# Nanobody substitutions against 2-amino-4-hydroxy-6-hydroxymethyldihydropteridine pyrophosphokinase

Target, from a Saprospirales bacterium: MAIAHIHIGTNQGDLANNLRTAIDKLRSKGNILDKSHIYETEAWGKVDQPNYYNMAVTYETKLDPYALLQLVNEIEDELGRVRKEKWGERIIDLDVITYDDKVISDEKLTIPHKHMAERNFVLVPMIEIAGEWIHPVKDKTIDELYIECLDTCDVILIDKTI

Starting nanobody, numbered sequentially along the chain: QVQLVESGGGLVQAGDSLRLSCAASGRAFLYTAMGWFRQALGKEREFVAVISWDRKITYYTDSVKGRFTISRDNAKNTVYLQMNSLKPEDTAVYYCARVFGLMLFLRTGEVLADYWGQGTQVTVSS

Modelled complex:
């Protein structure tokens, strides 16, 4: 059994229900040990896009890192895209942020996630569920990465339980 | 889902010791701090002690330093508060909680906590 951290984001349709559905699909293949609250952020780079709901989960799994990547991609595909266009906005985004203390860097998978230390919308939910986890490359906790982060994106706690 | 359950409270005399326990269900609370808080009758809940996941960082409110010791057993998902030299002023309901953002708390004094237990009463008679 491995411990992974997964970020889940959505800005299309019924946002809370999308998160709930993604969690239920993850639960069918492993164990959700912890869930952050939901955090709202603006869509990066597109002023007219709806805001995102963001959360992180602690996921216990027997899947190896590549099989876990395949699972999260399958969940994204199952929820589909707005208007079913090939280039349409995804209903849900799932990203594998960590997998135990492993470091993987290849064409298909980067773990820990390449941009986790630069994104408040990843770091803030991660503080809640794993703030003292130590990044094996940067040798800093999630808390410390957040304190040093230059991202100015506001991350706002949403009073919803899923 | 995850629940914290405090135990070990009771009625004791000034100068006595008590050991409180806080058990977490499952394997939740990996890589996060845990803390003890208390609320005396008619007062706001106040911070007592916190311990980091790796147990290397502990921090106490001034009124309990030298008398109380926080510890944790991560294999048992259990946090303890050893309370020595108890005083009537220590009378309160004691709660445990998950504390997140420990480094921010240490810098600013702002405590972020959740998954509050139901509490255990400690009463210290003079």
């Amino acid at each position: 059994m491995a411990i992974a951290h997964i970020h889940i984001g959505t800005n299309q349709g019924d946002l809370a229900n999308n998160l709930r559905t993604a969690i239920d699909k993850l639960r069918s293949k492993g164990n959700i040990l912890d869930k952050s609250h939901i955090y709202e952020t603006e869509a990066w780079g597109k002023v007219d896009q709806p805001n995102y709901y963001n959360m992180a989960v602690t996921y216990e799994t027997k899947l190896d890192p590549y099989a876990l990547l395949q699972l999260v991609n399958e969940i994204e595909d199952e929820l589909g895209r707005v208007r079913k266009e090939k280039w349409g906005e995804r209903i849900i985004d799932l990203d594998v942020i960590t997998y135990d203390d492993k470091v993987i860097s290849d064409e298909k998978l980067t773990i820990p996630h390449k941009h986790m230390a630069e994104r408040n919308f990843v770091l803030v939910p991660m503080i809640e569920i794993a703030g003292e986890w130590i990044h094996p490359v940067k040798d800093k906790t999630i808390d410390e990465l957040y304190i040093e982060c230059l991202d100015t994106c506001d991350v706002i706690l949403i009073d919803k339980t899923i | 889902q995850v629940q914290l359950v405090e135990s070990g409270g009771g009625l004791v005399q000034a100068g006595d010791s008590l050991r409180l326990s806080c058990a977490a269900s499952g394997r939740a609370f990996l890589y996060t701090a845990m803390g003890w808080f208390r609320q005396a009758l008619g007062k706001e809940r106040e911070f007592v002690a916190v311990i980091s996941w790796d147990r290397k960082i502990t921090y106490y409110t001034d009124s309990v330093k030298g008398r109380f010791t926080i510890s944790r057993d991560n294999a048992k998902n259990t946090v303890y508060l050893q309370m020595n030299s108890l005083k009537p002023e220590d009378t309160a309901v004691y709660y445990c909680a998950r504390v997140f953002g420990l480094m921010l708390f240490l810098r600013t004094g702002e405590v972020l906590a959740d998954y509050w237990g139901q509490g255990t009463q400690v009463t210290v008679s003079s």

All structures here are computed, so every effect on binding is a prediction rather than a measurement.

## A33R

A33R in CDR1 ranks far worse than the starting sequence. The binder's Ala33 hydrogen-bonds through its backbone to target Glu132, whereas the variant has no reliable pose. Although arginine could complement that acid, it may be too bulky for such a close approach.

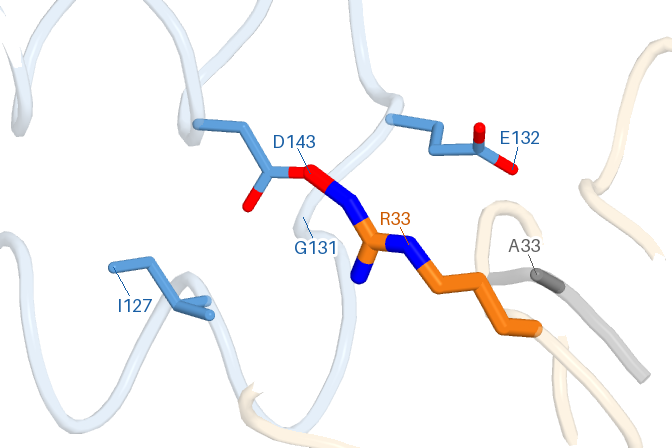
A33R near target Ile127, Gly131, Glu132 and Asp143, with the old side chain gray, the new one orange and target residues blue. Here and below, any dashes link polar atoms that lie close in one sampled model; the text goes by what most predictions agree on, which may be fewer bonds.

## L30G and Y115I

L30G with Y115I is predicted to diminish binding sharply, and no dependable complex emerges. In the parent sequence, Leu30 (CDR1) rests against target Ile3 and Tyr115 (CDR3) hydrogen-bonds to target Asp34. Glycine has no side chain to pack, and isoleucine lacks a hydroxyl; either loss could matter.

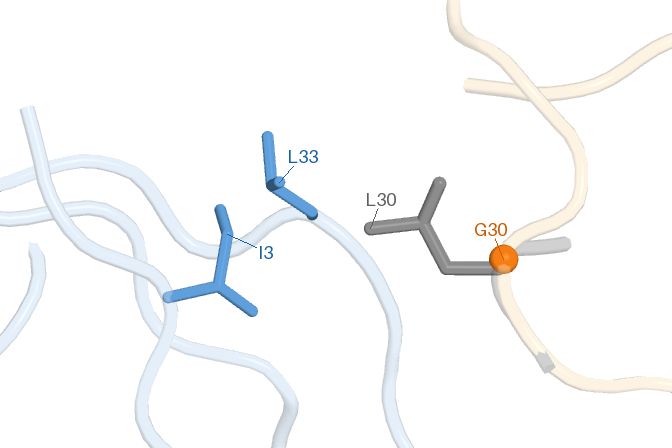
L30G beside target Ile3 and Leu33.

## L30F and R98N

For L30F with R98N, the predicted effect is strongly negative. The binder's Arg98 (CDR3) forms a salt bridge with target Asp34 and a hydrogen bond to the target's Glu128 backbone. Short, neutral asparagine cannot supply that charge, and phenylalanine adds bulk beside target Ile3. The pose is too uncertain to separate these effects.

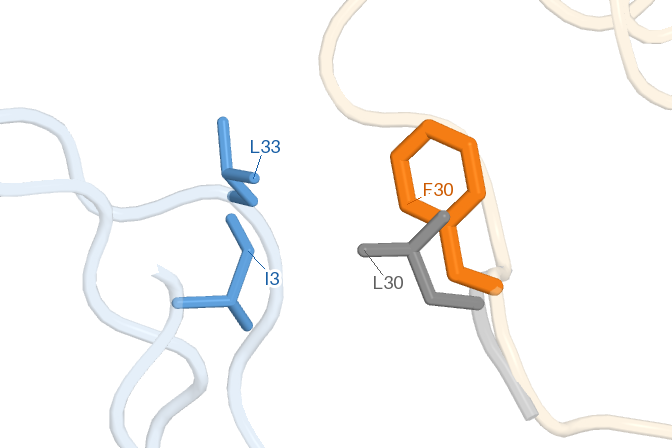
L30F, overlaid on the parent pose, near target Ile3 and Leu33.

## L30G and S52H

The design carrying L30G and S52H is far less likely to bind, by the model, and its placement is unresolved. The binder's Ser52 (CDR2) only grazes target Glu132. Histidine may crowd that spot, while glycine gives up the leucine's contact with target Ile3 and may loosen CDR1.

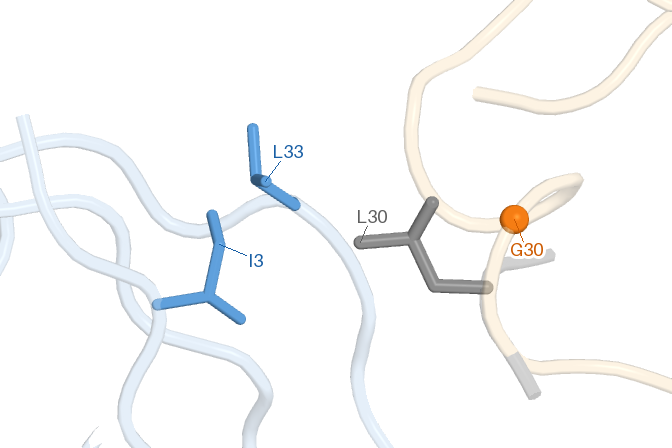
L30G with target Ile3 and Leu33.

## R27N, F100V and R107H

Together, R27N, F100V and R107H rank worse. In CDR1, Asn27 reduces a salt bridge with target Glu60 to a hydrogen bond. In CDR3, Val100 only brushes target Ile127 and Glu128, where phenylalanine packs, while His107 preserves contact with target Ile147. The binder's Tyr115 also loses its bond to target Asp34. Reduced charge pairing and thinner packing plausibly both contribute.

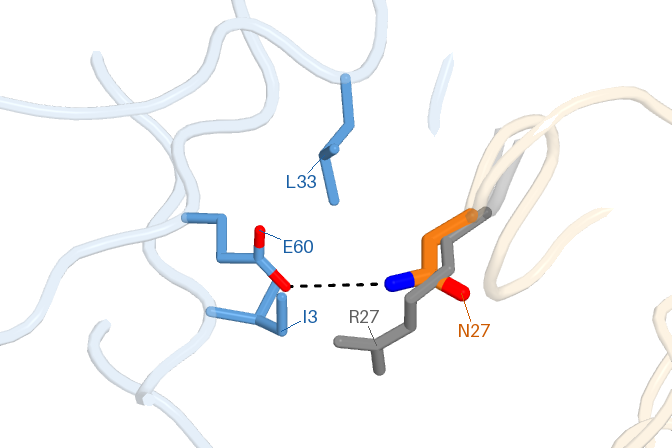
R27N near target Ile3, Leu33 and Glu60.

## W53N and L102Y

W53N plus L102Y ranks far worse and yields no trustworthy pose. In the parent sequence, Trp53 (CDR2) lies against target Glu132 and bonds to it through the backbone, while the backbone of Leu102 (CDR3) bonds to target Asp143. Neither bond requires a particular side chain, so lost tryptophan packing or a poorly accommodated tyrosine may be responsible.

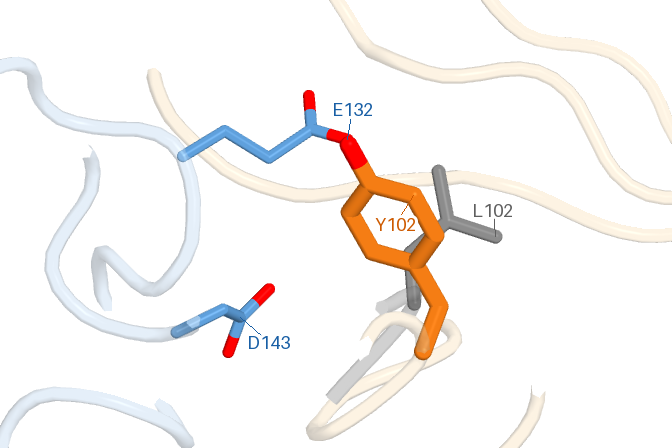
L102Y near target Glu132 and Asp143.

## L30W, Y31H and R98N

Combining L30W, Y31H and R98N has a large negative predicted effect, leaving the binding mode undefined. The binder's Tyr31 (CDR1) packs against target His5, Ala130 and Trp133 and pairs its backbone with target Gly131 and Glu132. Histidine may fill this site less well, but the design also removes Arg98's charge and places a large ring beside target Ile3.

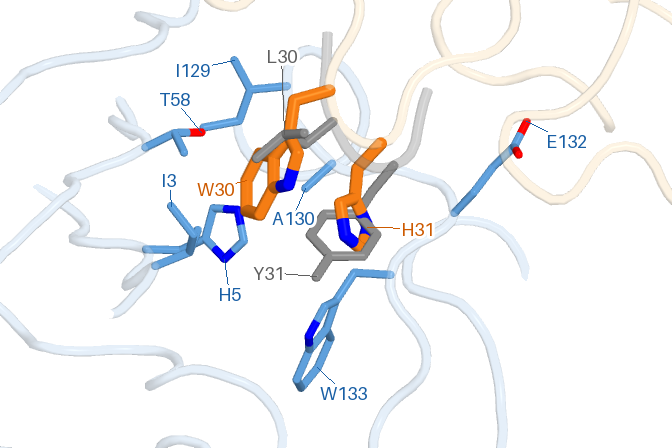
Y31H and L30W, overlaid on the parent pose, among target Ile3, His5, Ile129, Ala130, Glu132 and Trp133.

## F100I and D114S

F100I and D114S, both in CDR3, are together predicted to boost binding, and this design becomes the parent sequence. Ile100 maintains packing on target Ile127 and Glu128, so an aromatic ring appears unnecessary. The binder's Asp114 sits near target Glu128, whereas Ser114 makes no persistent contact. Relief of like-charge repulsion is a plausible explanation, although neither substitution is tested alone.

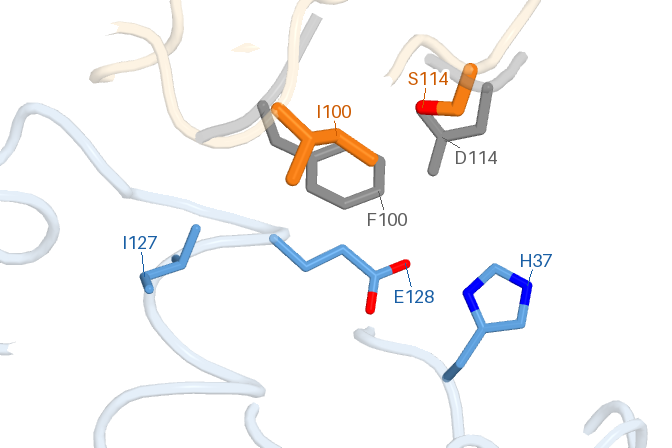
F100I and D114S near target His37, Ile127 and Glu128.

## L30Y, R98Y and R107Y

With L30Y, R98Y and R107Y, the nanobody is less likely to bind, by the model. Its Tyr30 reaches target Leu33 as well as Ile3, but Tyr98 and Tyr107 disengage. This forfeits Arg98's salt bridges, which now involve both target Asp34 and Glu128, and Arg107's packing on target Ile147. The binder's Arg27 also loses its bridge to target Glu60. The lost charge pairs probably outweigh the added packing.

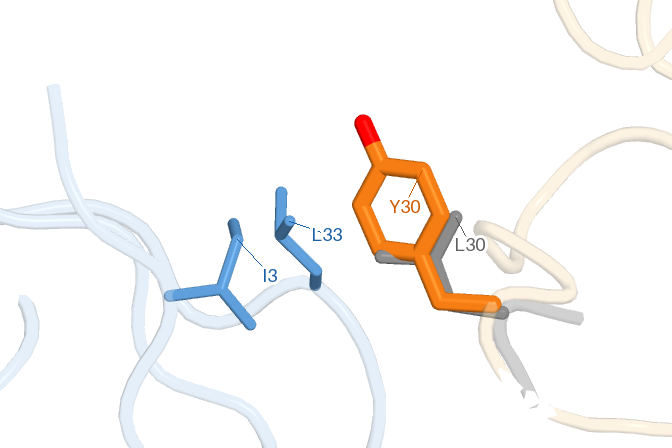
L30Y beside target Ile3 and Leu33.

## F29L, G101N and L102F

The combination of F29L, G101N and L102F ranks worse. Leu29 (CDR1), like the phenylalanine it replaces, only skims target Asp34. In CDR3, Asn101 packs on target Ile127, but binder residues 102 and 103 lose their backbone bonds to target Asp143, and the binder's Leu104 leaves target Tyr146. A side chain at position 101 may displace the loop.

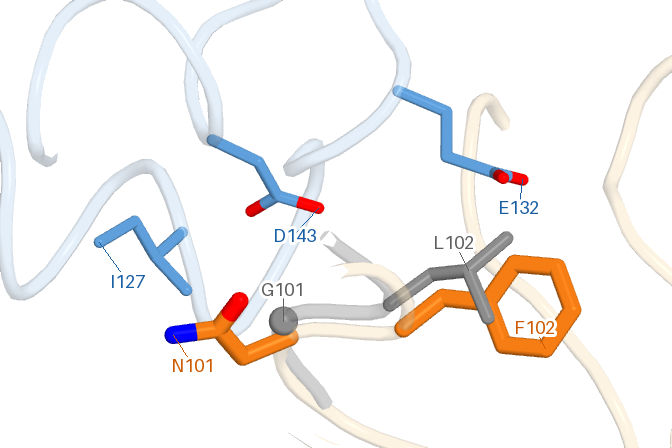
L102F and G101N near target Ile127, Glu132 and Asp143.

## R98Y, G101K and R107V

R98Y, G101K and R107V together are predicted to diminish binding greatly, with no credible pose. The design removes the positive charge facing target Asp34 and Glu128 and shortens the side chain against target Ile147. Lysine may also be too long where the binder's Gly101 just meets target Ile127 and Asp143.

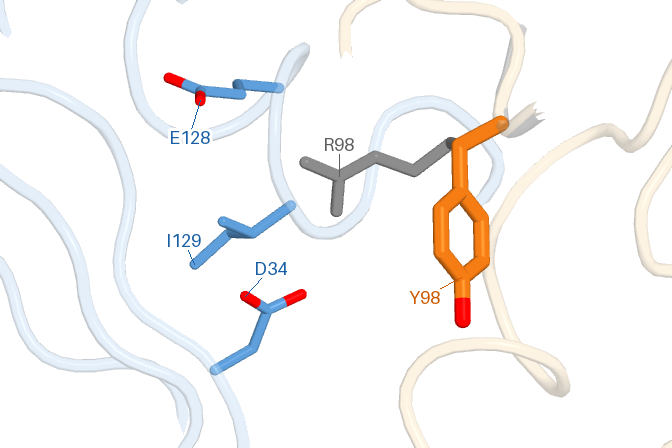
R98Y, overlaid on the parent pose, near target Asp34, Glu128 and Ile129.

## A28G

For A28G in CDR1, the predicted effect is positive, and the substitution is carried forward. Alanine lightly contacts target Leu33, and glycine lightly contacts both Leu33 and Asp34. The gains lie elsewhere: the binder's Phe29 forms a backbone bond to target Asp34, its Arg27 packs on target Leu33, and its Arg98 packs on target Ile129. Glycine's flexibility may let the loop settle closer.

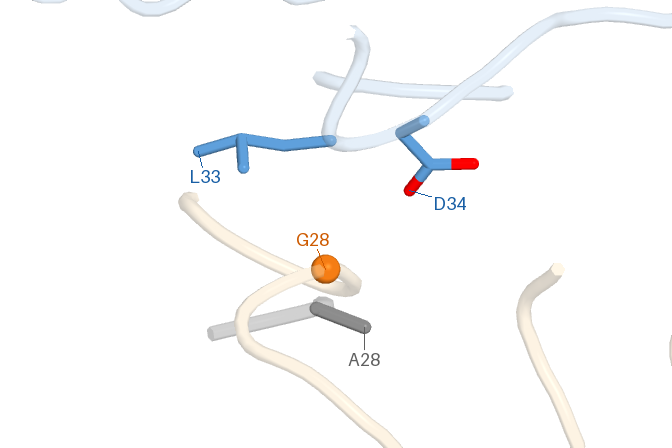
A28G beside target Leu33 and Asp34.

## F29L, L102F and V111L

The design with F29L, L102F and V111L ranks better and becomes the parent sequence. Phe102 keeps the backbone bond to target Asp143, Leu29 loses the one to target Asp34, and CDR3 position 111 has no lasting target contact with either residue. The binder's Tyr115 trades a bond to the target's Lys35 backbone for one to Asp34, while its Ala33 loses the bond to target Glu132.

These contacts do not explain the gain. The earlier result with F29L and L102F may reflect G101N, although A28G and V111L also distinguish the designs.

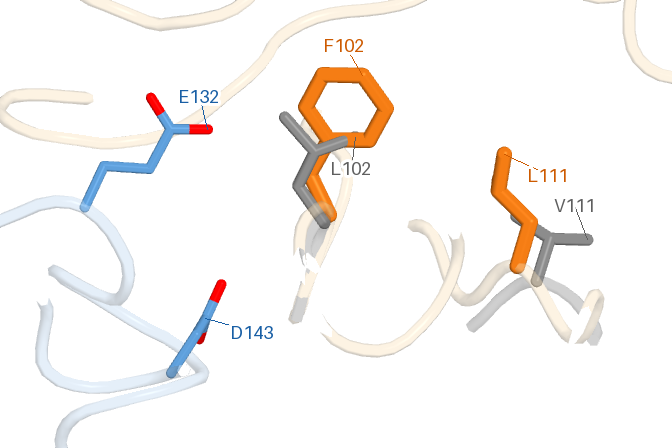
L102F and V111L, shown with target Glu132 and Asp143.

## W53K and I100H

W53K with I100H is much less likely to bind, by the model, and lacks a well-defined pose. Lysine offers a charge to target Glu132 but removes the broad ring packed against it. Histidine puts a polar group where isoleucine meets target Ile127 and Glu128. Either could disrupt the packing.

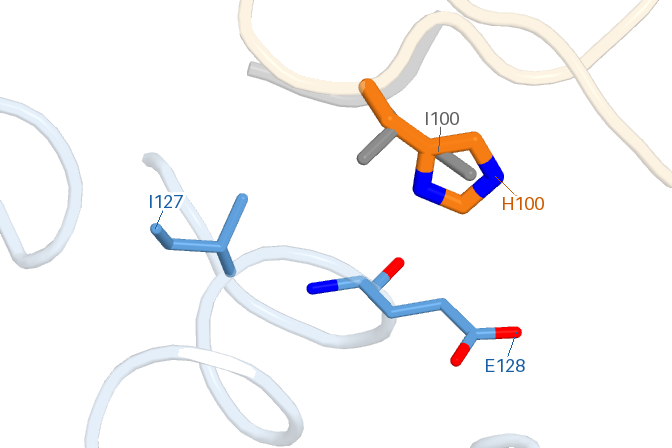
I100H, overlaid on the parent pose, near target Ile127 and Glu128.

## L30A and S52G

L30A with S52G is predicted to boost binding, and both are retained. Ala30 only grazes target Ile3 and Ile129, while Gly52, like serine, stays at the edge of target Glu132. The binder's Arg27 shifts its packing from target Leu33 to Ile3, its Ala33 packs on target Glu132, and its Arg55 meets target Ile134. Smaller side chains may allow a closer fit, and leucine at position 30 appears dispensable here.

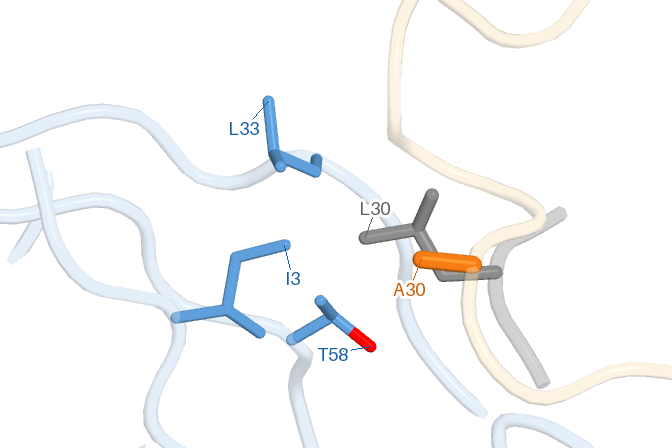
L30A near target Ile3, Leu33 and Thr58.

## T32Y and G101S

T32Y plus G101S ranks far worse, with no reliable placement on the target. The binder's Thr32 (CDR1) lightly contacts target Ile129, Ala130 and Glu132, and its Gly101 borders target Ile127 and Asp143. Both substitutions add volume, possibly where there is little room.

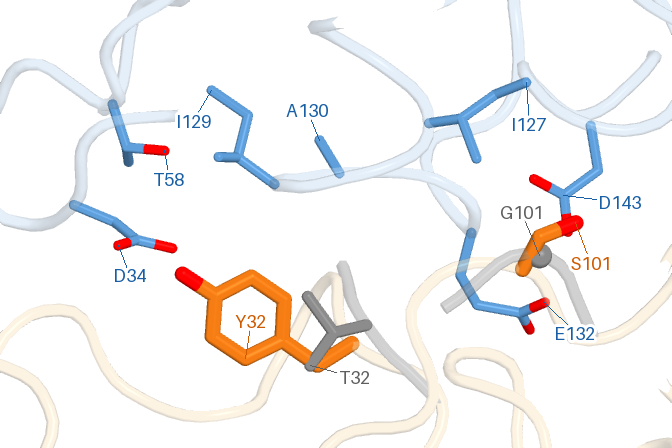
T32Y and G101S, overlaid on the parent pose, near target Ile127, Ile129, Ala130, Glu132 and Asp143.

## What the predictions favor

The best design carries A28G, F29L, L30A, S52G, F100I, L102F, V111L and D114S. It ranks far better than the start, and its interface is modeled with confidence.

Final nanobody: QVQLVESGGGLVQAGDSLRLSCAASGRGLAYTAMGWFRQALGKEREFVAVIGWDRKITYYTDSVKGRFTISRDNAKNTVYLQMNSLKPEDTAVYYCARVIGFMLFLRTGELLASYWGQGTQVTVSS

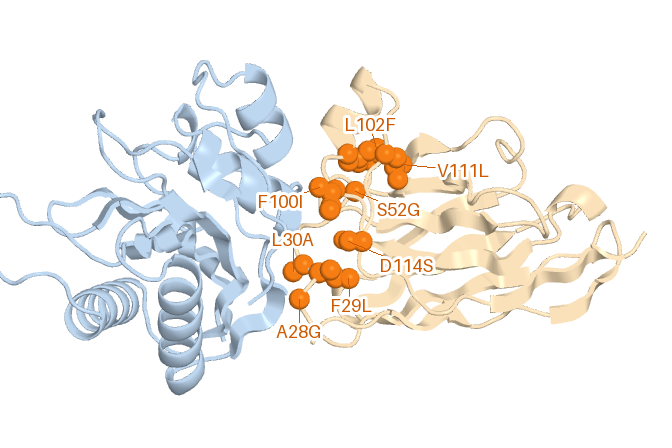
The final complex, with the target pale blue, the binder pale orange and side chains that differ from the start as orange spheres.

The predictions favor positive charges facing the target's acids: binder Arg27 pairs with target Glu60, binder Arg55 with target Asp139 and Glu144, and binder Arg98 with target Asp34, which the binder's Tyr115 also hydrogen-bonds.

They also favor aromatic packing by binder Tyr31 on target His5, Ala130 and Trp133, and by binder Trp53 on target Glu132. CDR3 needs a sizable nonpolar residue at position 100 against target Ile127, backbone bonds from Phe102 and Met103 to target Asp143, and side chains at 104 and 107 that reach target Ile147.

Small residues suit binder positions 28, 30, 32, 33 and 52, and glycine suits 101. Only positions 28 and 33 are tested singly, so the other preferences are inferred. The predictions argue against replacing the binder's Arg98 or Trp53, placing an acid near target Glu128, or adding bulk where the loops lie close to the target.